Client: The target is PTS sugar transporter subunit IIA, from Lactobacillaceae.
Target sequence: MIPILVITHGESASKLVETAEMITGKQDECQTVKFVMGESLDKLKDDIVDHINKFENTSDMLCLADLKGGTPFNVLVELTKKYPKMDIITGVNVPMLMETFIQRTIGISKENLIRKAIDAGHKGIYRYEHVLSKKDDEEF
Starting binder sequence: MSEEEERRLEKILALIREQYRAFRDGRIPPEFFRIFLNHVREQYKGERVRRLVREFLRDVNEFMRRQ

Co-folded model of the target and the binder:
Amino acid sequence: MIPILVITHGESASKLVETAEMITGKQDECQTVKFVMGESLDKLKDDIVDHINKFENTSDMLCLADLKGGTPFNVLVELTKKYPKMDIITGVNVPMLMETFIQRTIGISKENLIRKAIDAGHKGIYRYEHVLSKKDDEEF
Amino acid sequence: MSEEEERRLEKILALIREQYRAFRDGRIPPEFFRIFLNHVREQYKGERVRRLVREFLRDVNEFMRRQ
């Protein structure tokens, strides 16, 4: 099972995972890390490594960050020197997490998991479209 | 269909049925089961998955209407 690390500015990593787990069920091999404003970069790095060490297999992990170019993302990029098989995607949201958890449960290569997770993250973002005529096609 | 694709199809069908059992047993709220089904419907286009999701969406919608 592909280990998942979720890292964000503030508490959102744990809360996003909590929401996804309400839908998919409890997820093993998933760690969350928060970045607290004012925390040293060395302390954040050590915290990430401590959470990675809780995984059974650390060589083939997928990291989900909130913001491209943010401190969590930049520290992960630096850590790729230590974990050369680490992959990183950004813009984590609940649909991305739901698909990540489903796909790794039913079996998938990491390359295909990344593609499906990104796609689900985009497909889960929807602008409600007003229907000018009466809506009578579906109950929900 | 490749043997791998068939195995993955059987696994997603099994996962959908497990989530259905959780819903029926009261282990997950009906709303969350419906959200799971809608997510699967958006991500999986195979006819066998679509039929099962459609069937279970009818069931959960009926259950929620009676509440």
Every structure here is a computed model, and every change in binding is a prediction, not a measurement.

Client: The first variant is F36H, in the binder's helix 2. Tighter or looser binding after this mutation?

Consultant: Looser, by prediction. In the starting design, Phe36 sits against the target's Ile23 and Ile102, two greasy side chains. His36 is also a ring, but a smaller and more polar one, and the model can't place it reliably. The likely reason is that a polar ring is a poor partner for two isoleucines. The starting design stays the current lead.

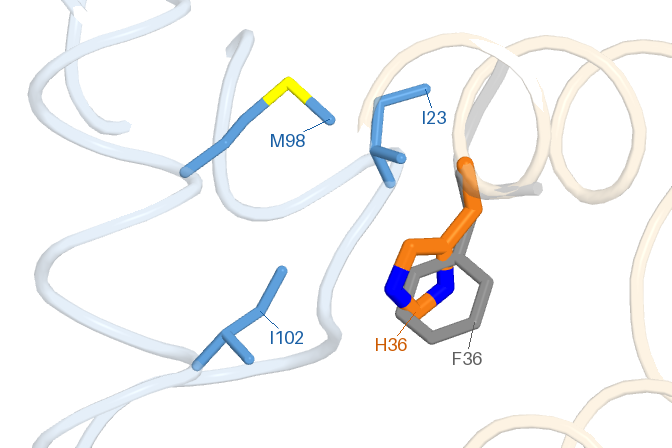
Close-up of F36H, with the old side chain in gray, the new one in orange, and the target's Ile23, Met98 and Ile102 in blue. Dashes in these pictures mark polar contacts in a single prediction; the text goes by what most predictions agree on, which may be fewer bonds.

Client: Next is I35G, one residue earlier in helix 2. Please excuse the basic question, but what does I35G do to affinity for the target?

Consultant: It reduces it, according to the prediction. Ile35 of the binder rests on the target's Ile23. Glycine has no side chain to put there, and the modelled position of this residue is no longer dependable. The loss probably comes from the missing hydrophobic bulk. The current lead is unchanged.

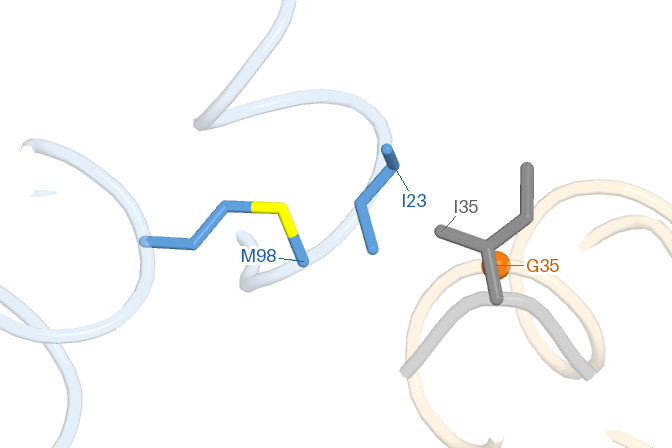
Close-up of I35G beside the target's Ile23 and Met98.

Client: Now helix 1 of the binder, with I12L. Is binding to the target worse or better with it?

Consultant: Better, as predicted, so I12L is carried forward in the new current lead. Both Ile12 and Leu12 lie against the target's Ile106, so the direct contact hardly explains the gain. The surroundings shift: the binder's Tyr44 now also lies against Glu99 and Gln103, while Arg8 gives up its hydrogen bonds to Gln103 and the backbone of Gly107 and rests on Gly107 instead. Perhaps leucine's different shape lets the neighbours settle better, but the contacts don't settle the matter.

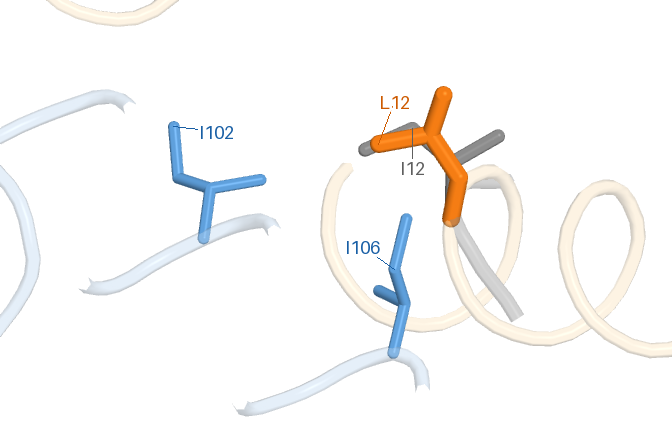
Close-up of I12L beside the target's Ile102 and Ile106.

Client: The next variant has two mutations, R34K in helix 2 and R65Y in helix 3. Sorry for my English, but I want to ask: after R34K and R65Y, is the binding to the target going down?

Consultant: No, it is predicted to stay about level. Arg34 only grazes the target's Phe140, and Lys34 holds no steady contact. Residue 65 has none either as arginine or as tyrosine. Elsewhere, Phe36 loses its contact with Ile23, without a visible cost overall. Two side chains at the margin of the interface probably have little to lose, though the pair can't show what each does alone. The current lead stays.

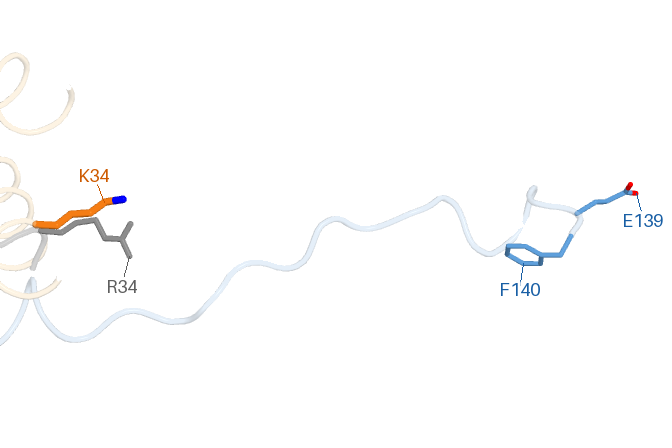
Close-up of R34K beside the target's Glu139 and Phe140.

Client: Then H39K, in helix 2. Tighter or looser binding?

Consultant: Much looser, in the prediction. His39 does two jobs in the current lead: it nestles among the target's Pro95, Met98 and Glu99, and it hydrogen-bonds to Glu99. Lys39 has no trustworthy position in the model. Its positive charge might seem welcome near Glu99, so charge alone doesn't explain the drop. More likely, a long, flexible chain can't replace a compact ring that both fills space and hydrogen-bonds. The current lead stays.

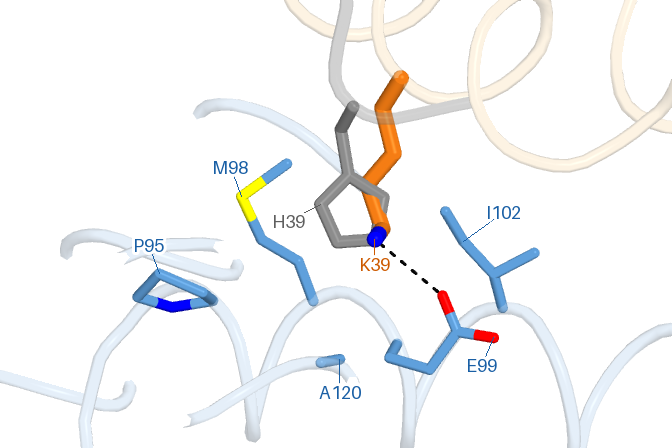
Close-up of H39K beside the target's Pro95, Met98, Glu99, Ile102 and Ala120.

Client: Back to helix 1, with Q19L. What does this mutation do to affinity for the target?

Consultant: It is predicted to reduce it. The side chain of Gln19 hydrogen-bonds to the backbone of the target's Ile23. Leu19 can't form that bond, and it makes only slight contact with Ile23 in return. Tyr44 also loses its contact with Gln103. A plausible reading is that a purely greasy side chain doesn't suit this spot. The current lead keeps Gln19.

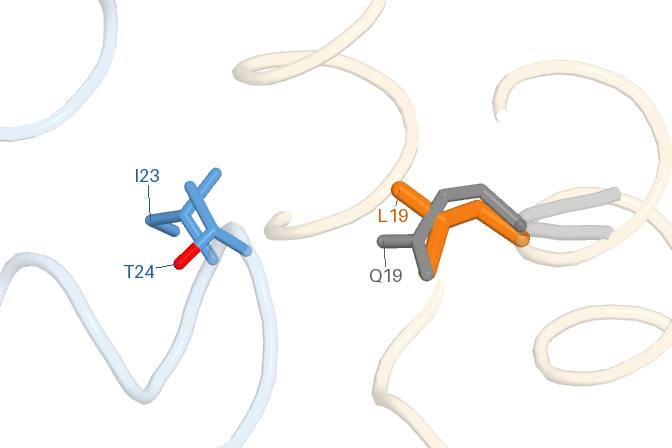
Close-up of Q19L beside the target's Ile23 and Thr24.

Client: And F32I, in helix 2: is binding to the target worse or better with it?

Consultant: Neither; the prediction is about the same. Phe32 lies against the target's Met22 and Ile23, and Ile32 touches the same two residues. Both side chains are hydrophobic, which probably explains why the swap costs little: an aromatic ring doesn't seem essential here. Tyr44 loses its contact with Gln103 again, this time without a clear penalty. The current lead stays.

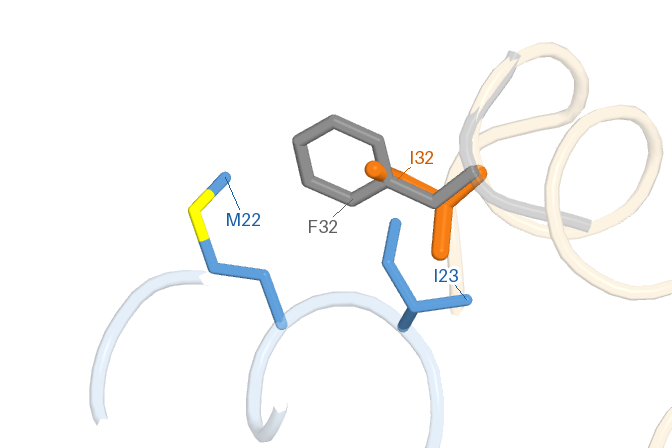
Close-up of F32I beside the target's Met22 and Ile23.

Client: Now a pair in helix 1, K11N and L12F. After these mutations, is the binding to the target going down?

Consultant: Yes, it is predicted to go down. In the current lead, Lys11 and Leu12 both lie against the target's Ile106. After the change, neither Asn11 nor Phe12 has a position the model can vouch for. Asn11 is shorter than lysine and Phe12 bulkier than leucine, so either could disturb the fit, and the pair doesn't reveal which one matters. The current lead keeps Lys11 and Leu12.

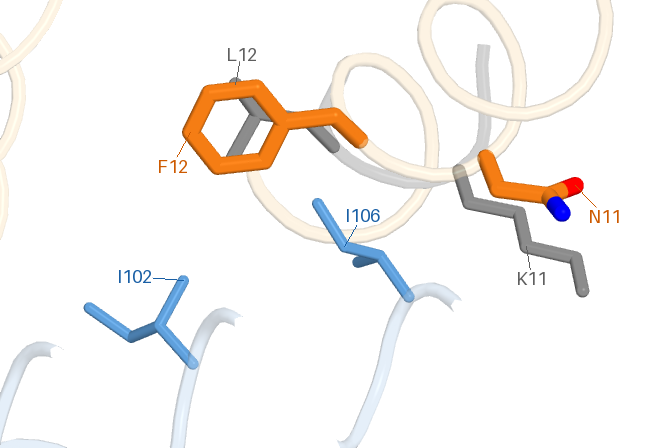
Close-up of K11N and L12F beside the target's Ile102 and Ile106.

Client: Another pair, both in helix 2: F32W and R41E. Tighter or looser binding?

Consultant: Looser, by prediction. Trp32 still covers the target's Met22 and Ile23, as Phe32 does. Arg41 has only a light touch on Glu139 and Phe140, and Glu41 has no lasting contact. One possible reason is charge, since Glu41 puts a negative group in the neighbourhood of the target's negative Glu139. The larger ring at 32 could equally be at fault, and nothing here separates the two. The current lead stays.

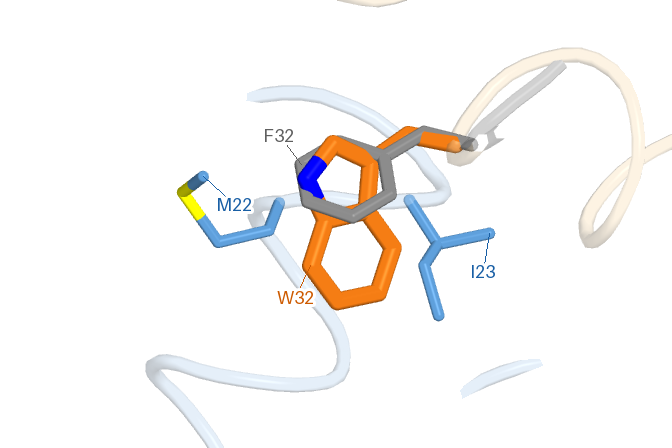
Close-up of F32W beside the target's Met22 and Ile23.

Client: Next is E42Q, also in helix 2. What does it do to affinity for the target?

Consultant: It leaves it roughly alone, the prediction says. Glu42 lies along the target's Lys123, where opposite charges should attract. Gln42 stays against Lys123 and adds a side-chain hydrogen bond to that residue's backbone, but it has no charge. The lost attraction and the new bond may roughly cancel. The current lead keeps Glu42.

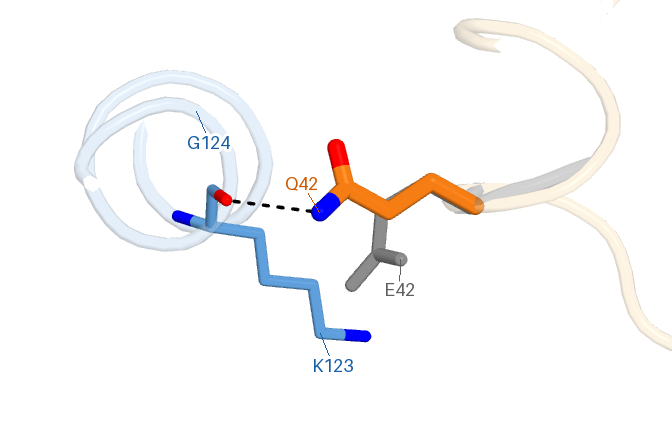
Close-up of E42Q beside the target's Lys123 and Gly124.

Client: Now the loop between helices 2 and 3, with Y44L. Is binding to the target worse or better?

Consultant: Neither, really; it is predicted to be about the same. Tyr44 hydrogen-bonds to the target's Glu99 and Gln103 and lies against both. Leu44 makes only faint contact with Glu99, Gln103 and Ile106. Meanwhile, Arg8 regains its hydrogen bonds to Gln103 and the backbone of Gly107, and Gln43 comes to rest on Lys123. Those gains may make up for what the tyrosine gave. The current lead keeps Tyr44.

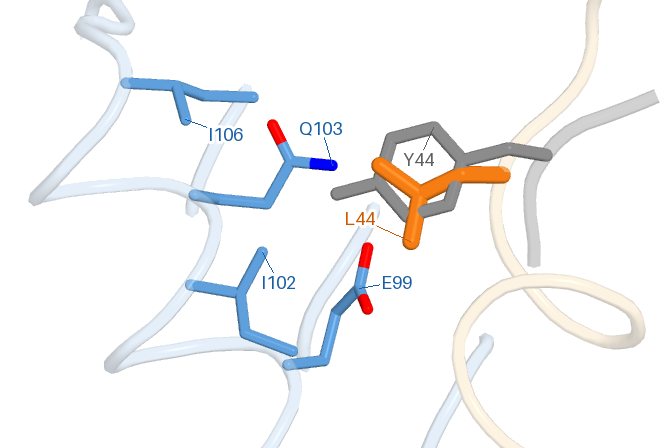
Close-up of Y44L beside the target's Glu99, Ile102, Gln103 and Ile106.

Client: The same position again, with Y44F. After this mutation, is the binding to the target going down?

Consultant: No, it is predicted to go up, and Y44F joins I12L in the new current lead. Phe44 gives up tyrosine's hydrogen bonds to Glu99 and Gln103, but it settles against Ile102, Gln103 and Ile106. Arg8 again hydrogen-bonds to Gln103 and the backbone of Gly107. Since Y44L brings the same Arg8 bonds back without a gain, the likely difference is the ring: a greasy aromatic side chain suits the two isoleucines.

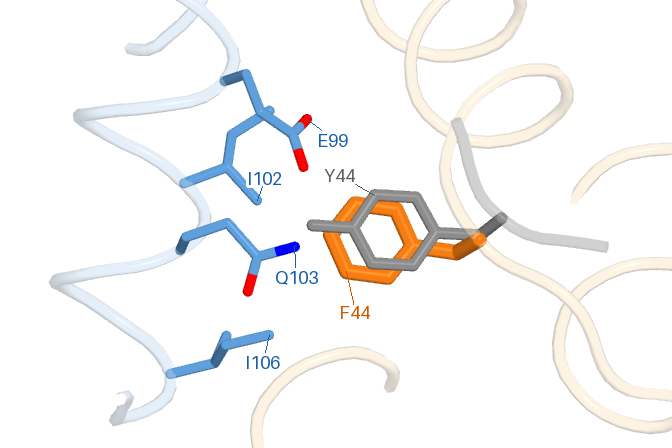
Close-up of Y44F beside the target's Glu99, Ile102, Gln103 and Ile106.

Client: Then F63Y, in helix 3. Tighter or looser binding?

Consultant: Neither, really; the predicted binding is about level. Neither Phe63 nor Tyr63 has a steady contact with the target. The mutation adds one hydroxyl group to a ring that lies away from the interface, so a small effect is no surprise. The current lead stays.

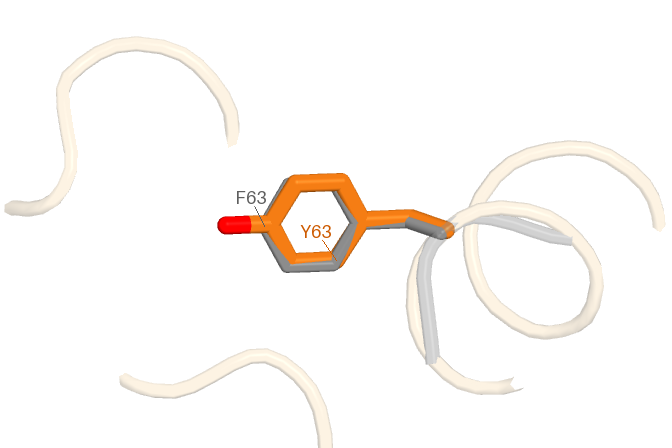
Close-up of F63Y, where no target residue is close enough to be drawn.

Client: And I28Y, in the loop between helices 1 and 2: what does it do to affinity for the target?

Consultant: By prediction, it leaves it about where it was. Ile28 has only a marginal contact with the target's Met22. Tyr28 looks busier, lying against Ile23 and hydrogen-bonding to its backbone. However, Leu15 of the binder loses its contact with Ile102, which may offset the gain. New contacts at the edge don't guarantee a better prediction. The current lead keeps Ile28.

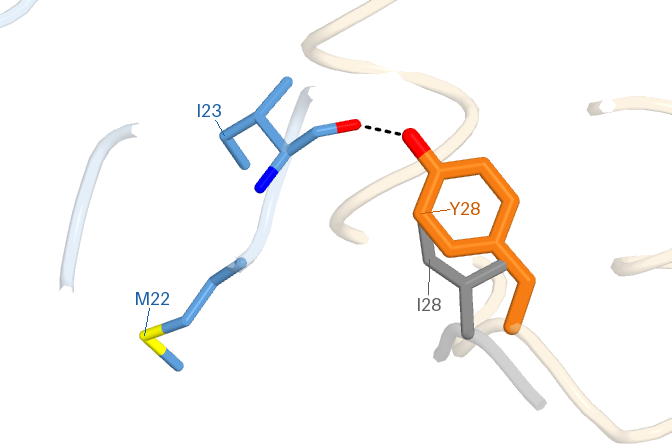
Close-up of I28Y beside the target's Met22 and Ile23.

Client: Position 19 in helix 1 again, now as Q19I. Is binding to the target worse or better?

Consultant: Much worse, in the prediction. Gln19's hydrogen bond to the backbone of Ile23 disappears, and Ile19 lies against Thr24 instead. Ile35 also loses its contact with Ile23. As with Q19L, a side chain that is only hydrophobic seems a bad match for this place. The current lead still keeps Gln19.

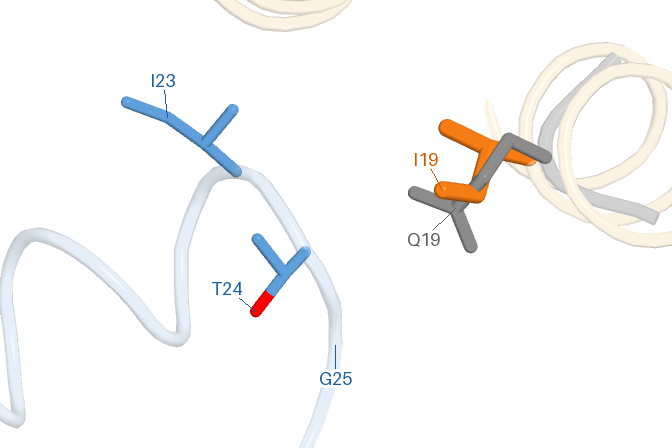
Close-up of Q19I beside the target's Ile23, Thr24 and Gly25.

Client: Now two mutations together, Q19R in helix 1 and F32A in helix 2. After them, is the binding to the target going down?

Consultant: No, the prediction has it going up, so both enter the new current lead. Arg19 also gives up the hydrogen bond to the backbone of Ile23 and lies against Thr24, where Ile19 went. Unlike Leu19 and Ile19, though, it is polar and charged, which may be what this position tolerates. Ala32 keeps only a trace of Phe32's contact with Met22 and Ile23. The gain belongs to the pair; neither mutation can claim it alone.

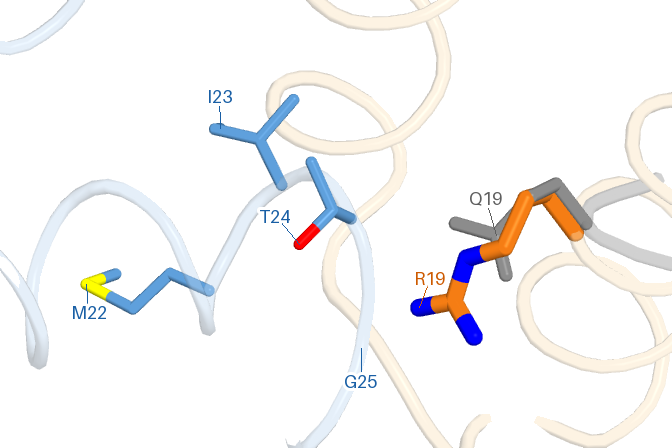
Close-up of Q19R beside the target's Met22, Ile23, Thr24 and Gly25.

Client: Next, Q43M, near the end of helix 2. Tighter or looser binding?

Consultant: Neither, by prediction; it is about the same. Gln43 lies against the target's Glu99 and Ala120. Met43 keeps both and reaches Asp119 and Lys123 as well. Three of those four neighbours are charged, so a greasy side chain probably gains little from touching them. The current lead keeps Gln43.

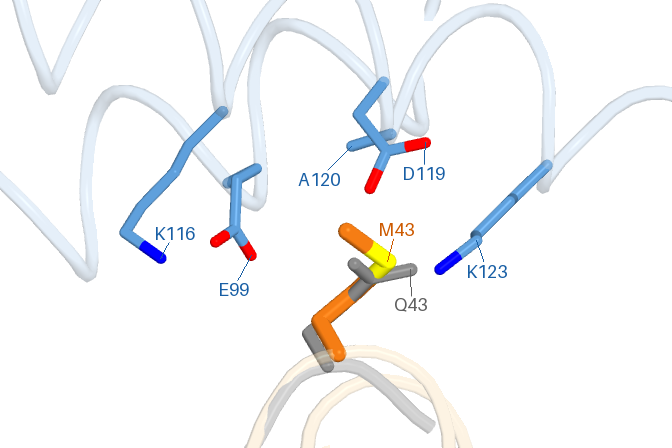
Close-up of Q43M beside the target's Glu99, Lys116, Asp119, Ala120 and Lys123.

Client: Then E4A, near the start of helix 1. What does this do to affinity for the target?

Consultant: It is expected to leave it much as it was. Neither Glu4 nor Ala4 has a lasting contact with the target, so removing the charge probably has little to act on. The current lead stays.

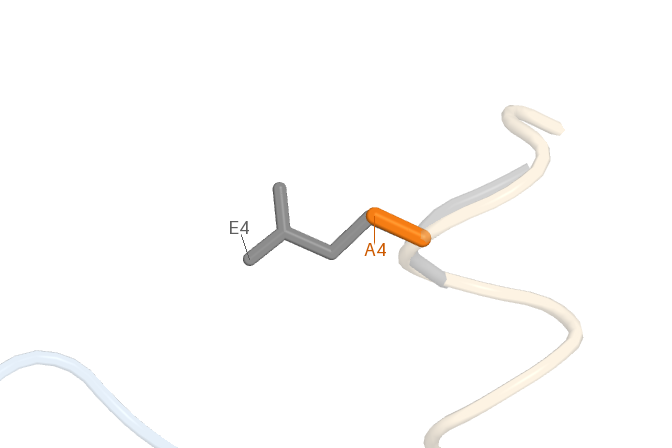
Close-up of E4A, where no target residue is close enough to be drawn.

Client: And R50Q, in helix 3: is binding to the target worse or better?

Consultant: Neither; the prediction is about the same. Arg50 and Gln50 both lack a steady contact with the target, so the lost positive charge likely matters little. The current lead stays.

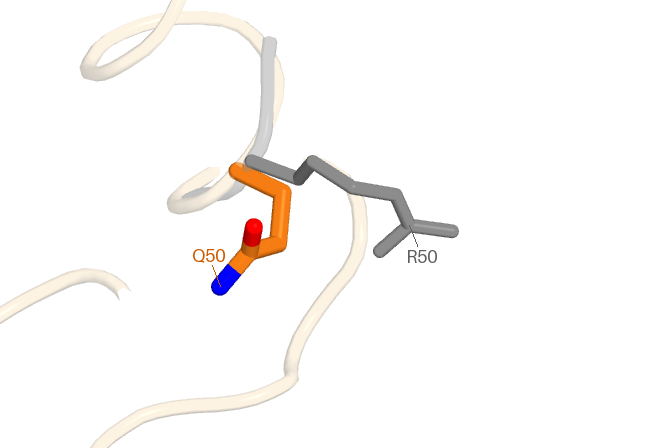
Close-up of R50Q, where no target residue is close enough to be drawn.

Client: Which design is the best overall?

Consultant: The current lead, which carries I12L, Y44F, Q19R and F32A. It is predicted to bind far better than the starting design.
Final binder sequence: MSEEEERRLEKLLALIRERYRAFRDGRIPPEAFRIFLNHVREQFKGERVRRLVREFLRDVNEFMRRQ

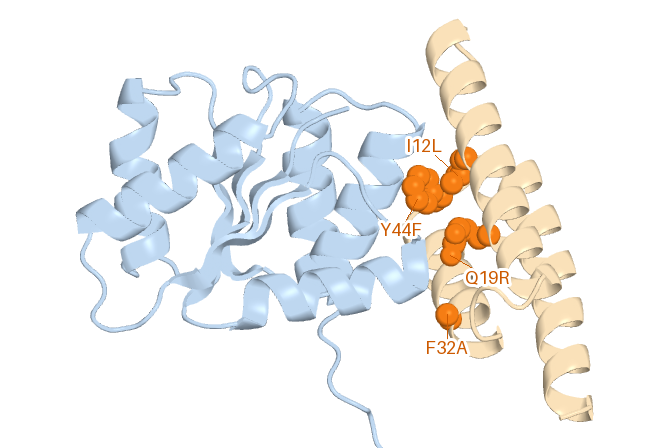
The whole final complex, with the target in pale blue, the binder in pale orange, and the side chains that differ from the start as orange spheres.

Client: So what does this target want from a binder?

Consultant: The predictions favor a greasy core with a few well-placed polar partners. The target's Ile102 and Ile106 are covered by Leu12, Leu15 and Phe44 of the binder. Leucine is favored over isoleucine at 12, and at 44 phenylalanine is favored over both tyrosine and leucine. Ile35 and Phe36 cover Ile23, and they should stay hydrophobic: glycine at 35 and histidine at 36 both weaken the predicted binding.

His39 deserves the most protection among the polar residues, since it touches Met98 and hydrogen-bonds to Glu99, and lysine is a poor substitute. Arg8 bonds to Gln103 and the backbone of Gly107, and is worth keeping, although no variant tests it directly. Lys11 also lies on Ile106, but its only test comes together with L12F, so its own value is unclear.

At 19, avoid leucine and isoleucine. Glutamine serves, and arginine is part of the best design, though only together with F32A. Position 32 doesn't need a large ring: isoleucine holds level, and alanine appears in the winning pair. Tryptophan there is doubtful, since its only test includes R41E.

Positions 42 and 43 accept the changes tried, as do 4, 50 and 63, which lie away from the target. The predictions favor spending effort on the core, and not counting each added contact as a gain.